A minibinder against a DUF3108 domain-containing protein

A histidine at the end of a strand, just ahead of a loop bearing a proline and a phenylalanine, was the landmark of this site. The target was a DUF3108 domain-containing protein from Persephonella sp., and the binder was a 76-residue helical miniprotein. All structures and binding effects here were computed and would need confirming at the bench.

Target sequence: MRFIFVVLFLIAYFSYGFEIKWRSTPDQYQGIKLKLQCGDLKVYEKKSDFNGFSPDTIYYYFYLDRLYKISLKYKSFYRFVQDQKRITGRERFSAVDILTYQKNDTVIKIIHTPFKNVIQFIYRLYYPRVDLIEKCN

Starting binder sequence: SRLARYVRAFDRLFLRPLARYLERNPGASPAIRRRYEAYRDLAARNPGRLEFLASHPNSIEDRDAAEDFRREVARQ

A model of the two together, with the target as the first chain:
Amino acid sequence: MRFIFVVLFLIAYFSYGFEIKWRSTPDQYQGIKLKLQCGDLKVYEKKSDFNGFSPDTIYYYFYLDRLYKISLKYKSFYRFVQDQKRITGRERFSAVDILTYQKNDTVIKIIHTPFKNVIQFIYRLYYPRVDLIEKCN
Amino acid sequence: SRLARYVRAFDRLFLRPLARYLERNPGASPAIRRRYEAYRDLAARNPGRLEFLASHPNSIEDRDAAEDFRREVARQ
Repeated sequence: MRFIFVVLFLIAYFSYGFEIKWRSTPDQYQGIKLKLQCGDLKVYEKKSDFNGFSPDTIYYYFYLDRLYKISLKYKSFYRFVQDQKRITGRERFSAVDILTYQKNDTVIKIIHTPFKNVIQFIYRLYYPRVDLIEKCN
Repeated sequence: SRLARYVRAFDRLFLRPLARYLERNPGASPAIRRRYEAYRDLAARNPGRLEFLASHPNSIEDRDAAEDFRREVARQ
């Protein structure tokens, strides 16, 4: 009984956990297409699954060619709800549009607004500067 | 009218998916229902706010979403 409980807890923990290669370069990602370039910021898109998540579009954000953010955009609200459960363990929404979590070197934001259903993974060391980096027209 | 197209686009892209989810999941979080009702009421009382948000995105991600929304407005 207690051994089985420990195994189930560790399995649930790892079913969410995966590693993102922060500060990797764009050439390390296959099938990405440049969508936006603004000074030192480059944003690439890819239409695929992402580590068991099923977004409609993946956005990879590079500052000086170093990865600092991955954004999963959803058109399907059902898939958005199912996928955010992998982070929170349940159907979780709040009165505010943004839920924020931190795990290891990653800040995770779950954003539900009229214009987007998004799960973001942000390199923690870059998190305080994201707004400055992304001041593009 | 222009604003009616924005309301119809918002209904298709945002409100209908929420309503469909609530219909299929009667045990869903009350926060989802409150969010649906708040945005339904926003679209009814202040459709110009939808046009403003589509025209003034707050971030690069919001630009892409605003473009998708404006494309849907054009289809209406």

That histidine was H112. The binder's first two helices lay against it, the neighboring P114 and F77, and the target loop from E91 to D97. Its fourth helix crossed a lysine-rich sheet. Each design was made from the current lead and compared with it, beginning with the starting sequence.

With I60M+D68Y installed, the binder was predicted to be far inferior. In its fourth helix, I60 had nestled against target L36, L41, V43 and E134, and D68 had formed a salt bridge with target K73. Methionine is more flexible than isoleucine and tyrosine lacks the charge, so either could have hurt. The complex could not be modeled reliably, leaving the new contacts unknown.

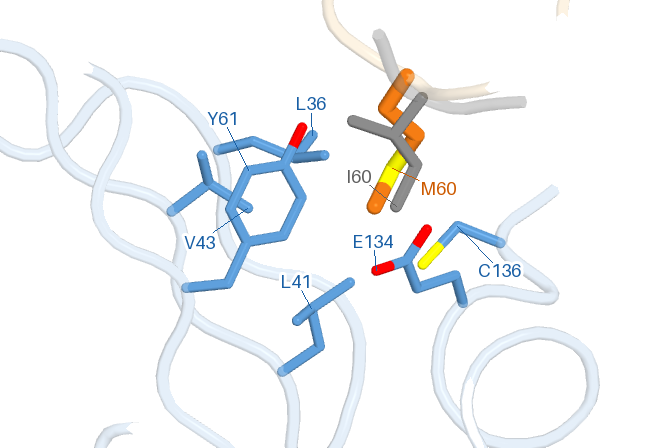
I60M near target L36, L41 and V43, with the old side chain gray, the new one orange and target residues blue. These views use one predicted model apiece and draw its polar contacts as dashes; the text follows the consensus of the predictions, so the two can differ.

R35N+I60L impaired predicted binding. Binder R35, in the second helix, had hydrogen-bonded to the backbone of target S94, V96 and H112, lain against the histidine and paired with D97. Asparagine is short and neutral, while leucine shifts the branch point at position 60. With no dependable placement of the binder, I could not separate their effects.

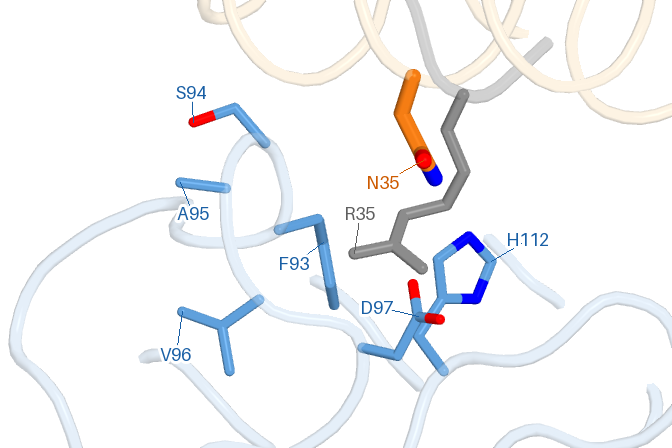
R35N beside target S94, V96, D97 and H112.

The computed outcome of Y39L was a loss. This second-helix tyrosine had hydrogen-bonded to target D97 and rested on P114. Leucine has neither hydroxyl nor ring, which plausibly explains the result, although the model settled on no clear binding mode.

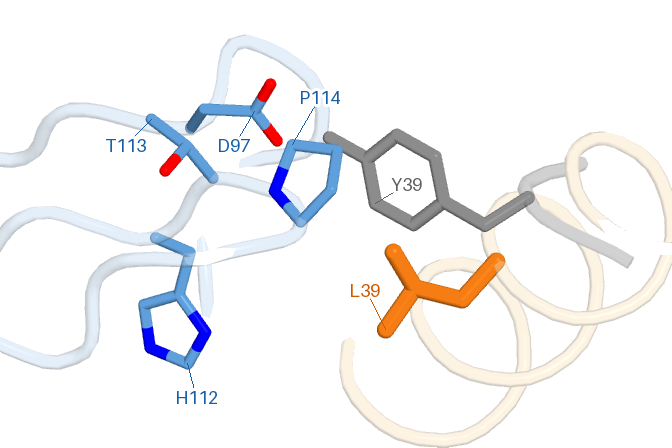
Y39L near target D97, H112, T113 and P114.

The modeling suggested that R35K+E61Q loosened binding. Binder E61, in the fourth helix, had lain against target Y61, hydrogen-bonded to S71 and Q120, and formed a salt bridge with K116. Glutamine gives up that charge, and lysine keeps the charge of arginine but loses its broad array of donors. Both looked conservative on paper, yet the binder's position became uncertain.

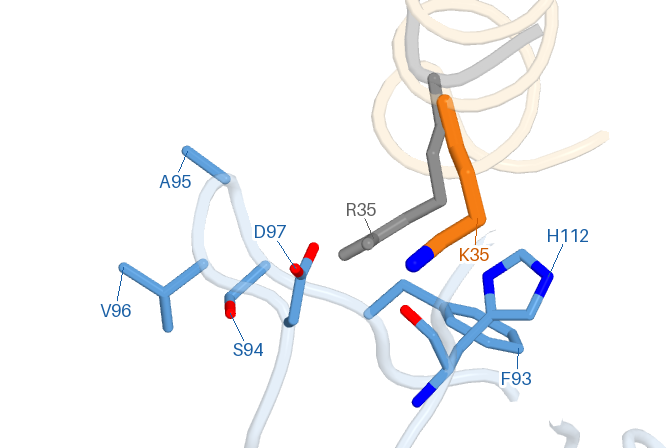
R35K near target S94, V96, D97 and H112, with the variant laid onto the earlier design's pose.

The predicted effect of R35N alone was unfavorable. No trustworthy complex emerged, but this design showed that replacing the arginine was enough for a loss without I60L. Presumably asparagine could neither span the target's backbone carbonyls nor complement D97.

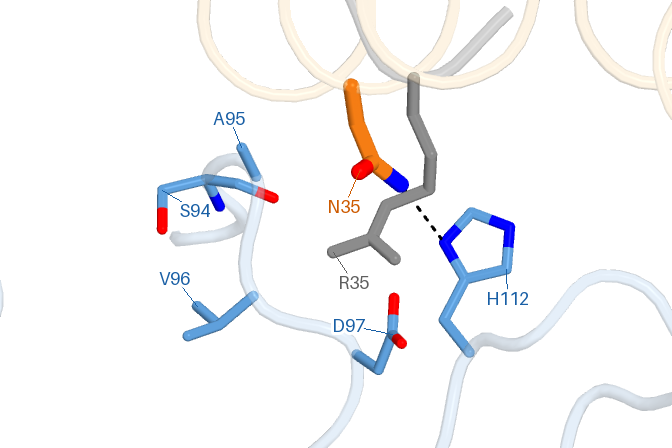
R35N alongside target S94, A95, V96, D97 and H112.

With E61K in place, the model gave an inferior binder. The substitution put a positive charge where glutamate had paired with target K116, with target K69 also nearby. Losing an acid suited to this basic surface was the likely cause, though the new side chain could not be placed with confidence.

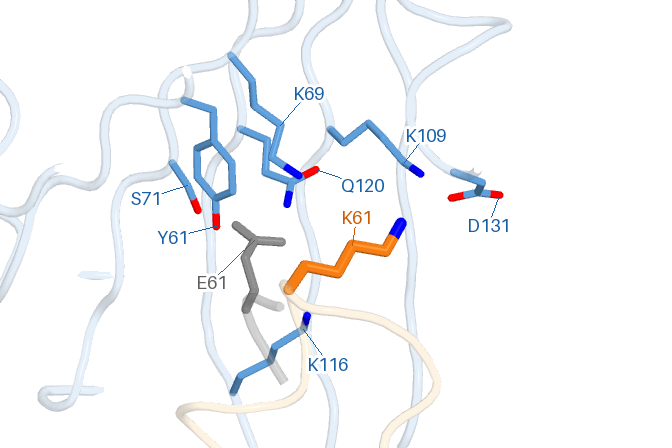
E61K among target Y61, K69, S71, K116 and Q120.

S29M+R35F severely impaired computed binding. Binder S29, in the loop before the second helix, had touched target E91 and hydrogen-bonded to it through the backbone, something methionine could in principle still do. Phenylalanine could make none of the arginine's polar side-chain contacts. I suspected that change more, but the substitutions came together and the geometry was unresolved.

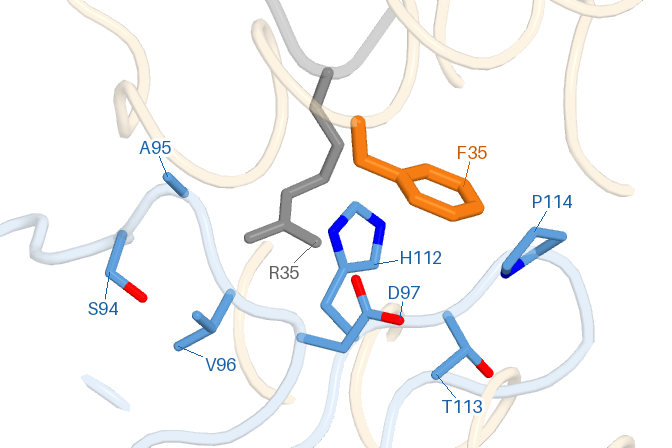
R35F near target V96, D97 and H112, with the variant superposed on the earlier design's pose.

For R35K+E61M, the predicted result was a loss. Methionine has roughly the reach of glutamate but cannot pair with target K116, and lysine again offered fewer donors to the loop around target V96. Without a reliable structure or a test of lysine alone, the blame stayed unassigned.

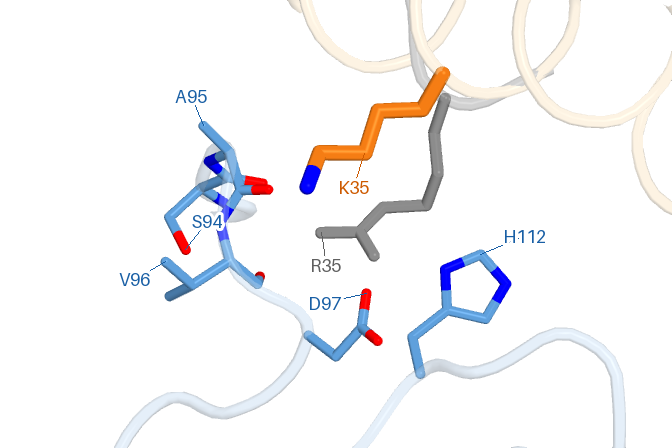
R35K beside target S94, V96, D97 and H112, with the variant overlaid on the earlier design's pose.

The calculations indicated that S29D+E61Y weakened binding. Aspartate brought a negative charge to a position that had touched target E91, and tyrosine put a bulky neutral ring where glutamate had met S71, Q120 and K116. Either could have been costly, and no convincing arrangement of the chains was found.

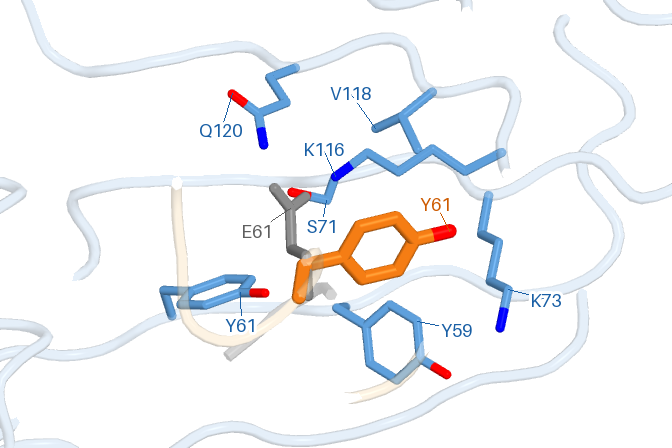
E61Y near target Y61, S71, K116 and Q120.

I32N+E61Y had an unfavorable effect on predicted binding. Binder I32, in the second helix, had sat against target F77, E91 and F93, a largely aromatic patch poorly suited to a polar amide. The acid at binder position 61 was also gone. The complex was again too uncertain to show which mattered more.

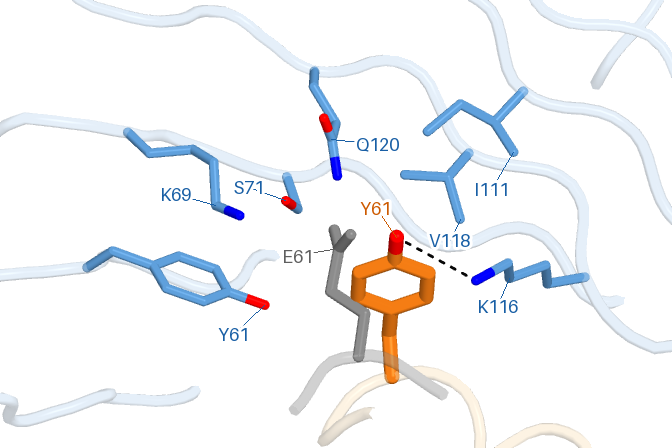
E61Y surrounded by target Y61, K69, S71, K116 and Q120.

With L18I installed, the binder was predicted to be superior. The first-helix leucine had contacted target F77 and H112, whereas isoleucine touched only F77. Elsewhere, binder D68 gained a salt bridge with target K75. The branched side chain may have fitted the phenyl ring better, but the contacts offered no clear explanation. This design became the current lead.

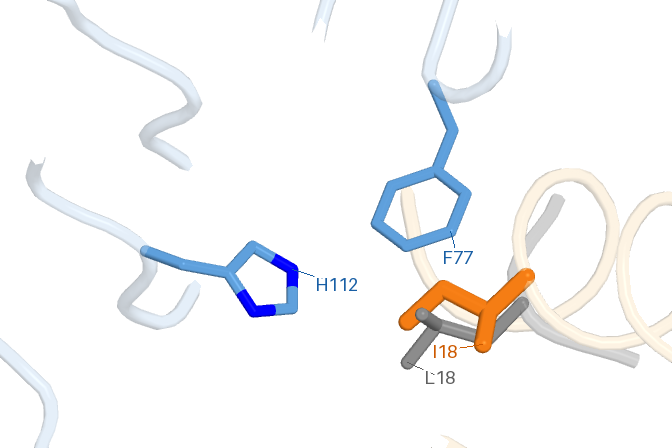
L18I beside target F77 and H112.

F14M+D64I improved computed binding. In the first helix, F14 had lain on target H112, T113 and P114, and methionine moved to P114 and F115. In the fourth, D64 had paired with target K35 and K73 and hydrogen-bonded to Y59, but had also sat close to the like charge of target E45. Isoleucine simply leaned on Y59.

Binder Y39 exchanged its bond to target D97 for one to the T113 backbone and settled against H112, while binder I60 reached target C136. The contacts from binder A65 to target F115 and binder D68 to target K75 disappeared. Better nonpolar fit and relief of repulsion may have outweighed the lost salt bridges, though neither substitution was tested alone. Both were carried forward.

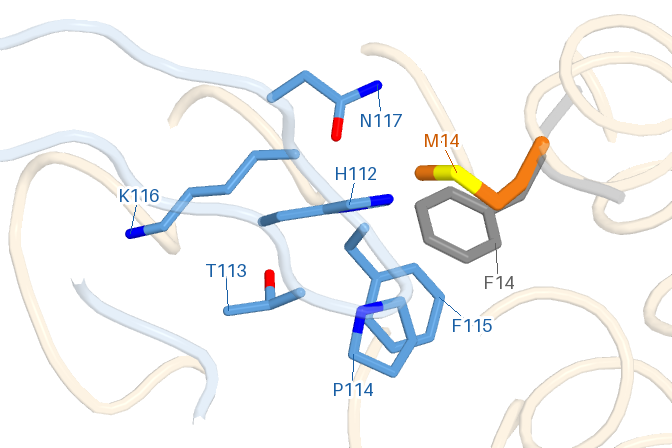
F14M along target H112, T113, P114 and F115.

The modeled outcome of R35E+E67D was a loss. Glutamate still touched target H112, but the arginine's backbone hydrogen bonds and salt bridge to D97 were gone, as expected from reversing the charge. In the fourth helix, binder E67 had paired with target K35, and the shorter aspartate found no steady partner. Binder I32 also left target F93. Either substitution could have contributed.

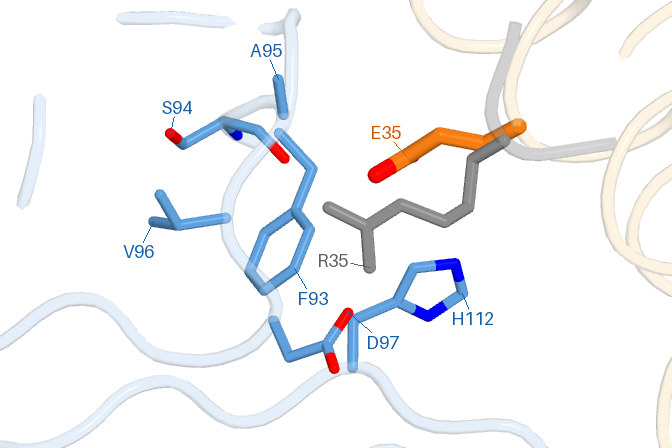
R35E near target S94, V96, D97 and H112.

The model suggested that A28V loosened binding. Both alanine and valine only grazed target E91 from the binder's loop. Binder S29 lost its backbone hydrogen bond to E91, while binder M14 gained contact with target K116. Valine may have disturbed the loop, but these small shifts did not establish a cause.

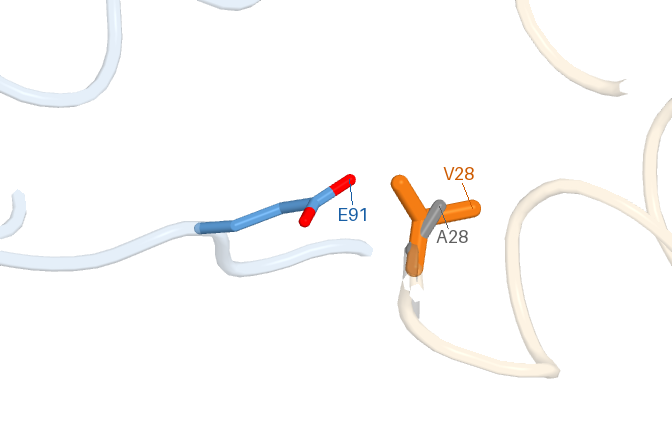
A28V next to target E91.

The predicted effect of L53F was favorable. This third-helix position met target F115 before and after, and I inferred that an aromatic ring covered it better than leucine had. Binder M14 also reached target K116. The gain came even though binder Y21 and S29 lost their hydrogen bonds to target E91 and binder A31 left target F93. This design became the current lead.

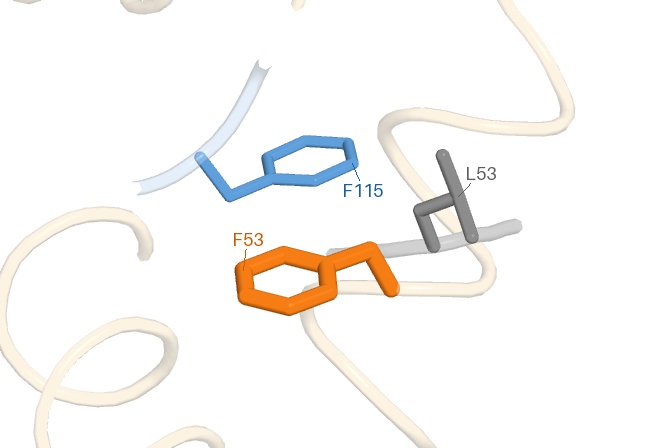
L53F against target F115.

With M14Y installed, the binder was expected to be inferior. Methionine had touched target P114, F115 and K116, while tyrosine kept only F115, and binder R35 lost a hydrogen bond to the target's A95 backbone. The two bonds to target E91 and the contact with F93 returned without rescuing the design. A flexible chain probably followed this loop better than a rigid ring.

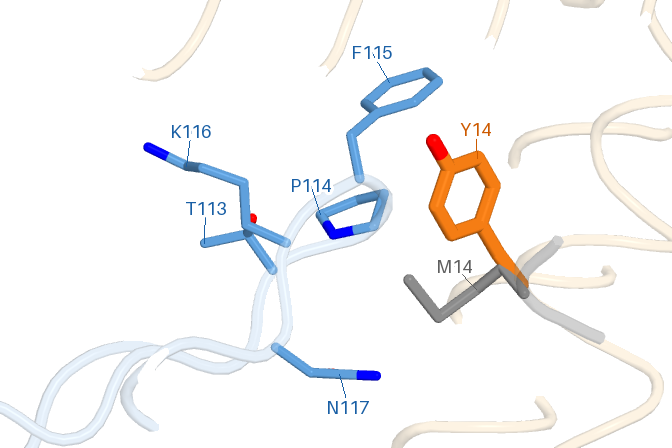
M14Y near target P114, F115 and K116.

R35F on its own greatly impaired predicted binding. In the current lead, the arginine had lain against target F93 and H112, bonded to the backbone of A95, V96 and H112, and paired with D97. No credible complex remained with phenylalanine, which suggested that flat bulk could not replace this polar network.

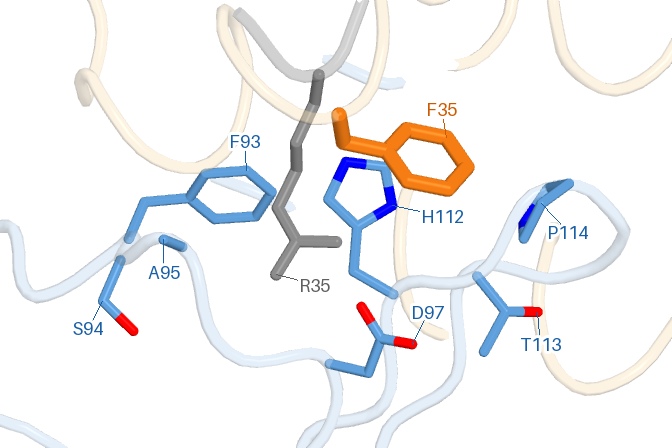
R35F near target F93, A95, D97 and H112, with the variant laid onto the earlier design's pose.

The best design overall carried F14M+L18I+L53F+D64I. It was predicted to bind far better than the starting sequence, and its interface was modeled with confidence.

Final binder sequence: SRLARYVRAFDRLMLRPIARYLERNPGASPAIRRRYEAYRDLAARNPGRLEFFASHPNSIEDRIAAEDFRREVARQ

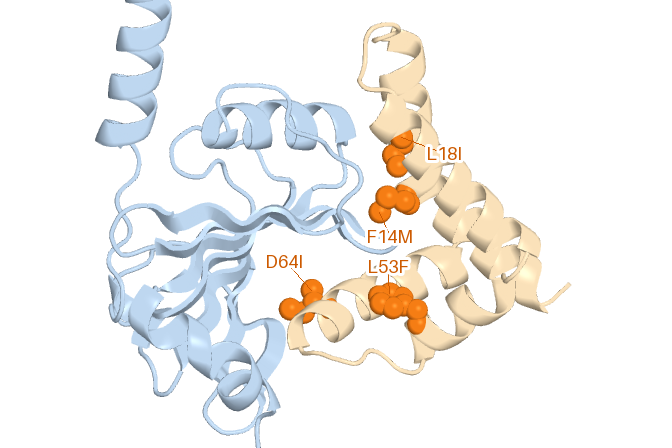
The whole final complex, with the target pale blue, the binder pale orange and side chains that differ from the start as orange spheres.

For this target, the predictions favored an arginine at binder position 35, addressing target D97 and the backbone around H112, with a tyrosine at 39 beside it. They favored nonpolar cover for target P114 and F115, from methionine at 14 and phenylalanine at 53 alongside binder F10, L42 and L50. Target F77 was met by isoleucines at 18 and 32 and by binder Y21.

Across the sheet, the favored design kept isoleucine at 60 against target L36 and L41, and had another at 64 on target Y59, though the evidence for both came from paired substitutions. Binder E61, D62, E67 and D68 paired with target K69, K116, K35 and K73, respectively. The predictions argued against replacing the arginine at 35 or the acid at 61, and against leucine at 39, valine at 28 or tyrosine at 14. They gave little reason to preserve hydrogen bonds to target E91 at the expense of packing around F115.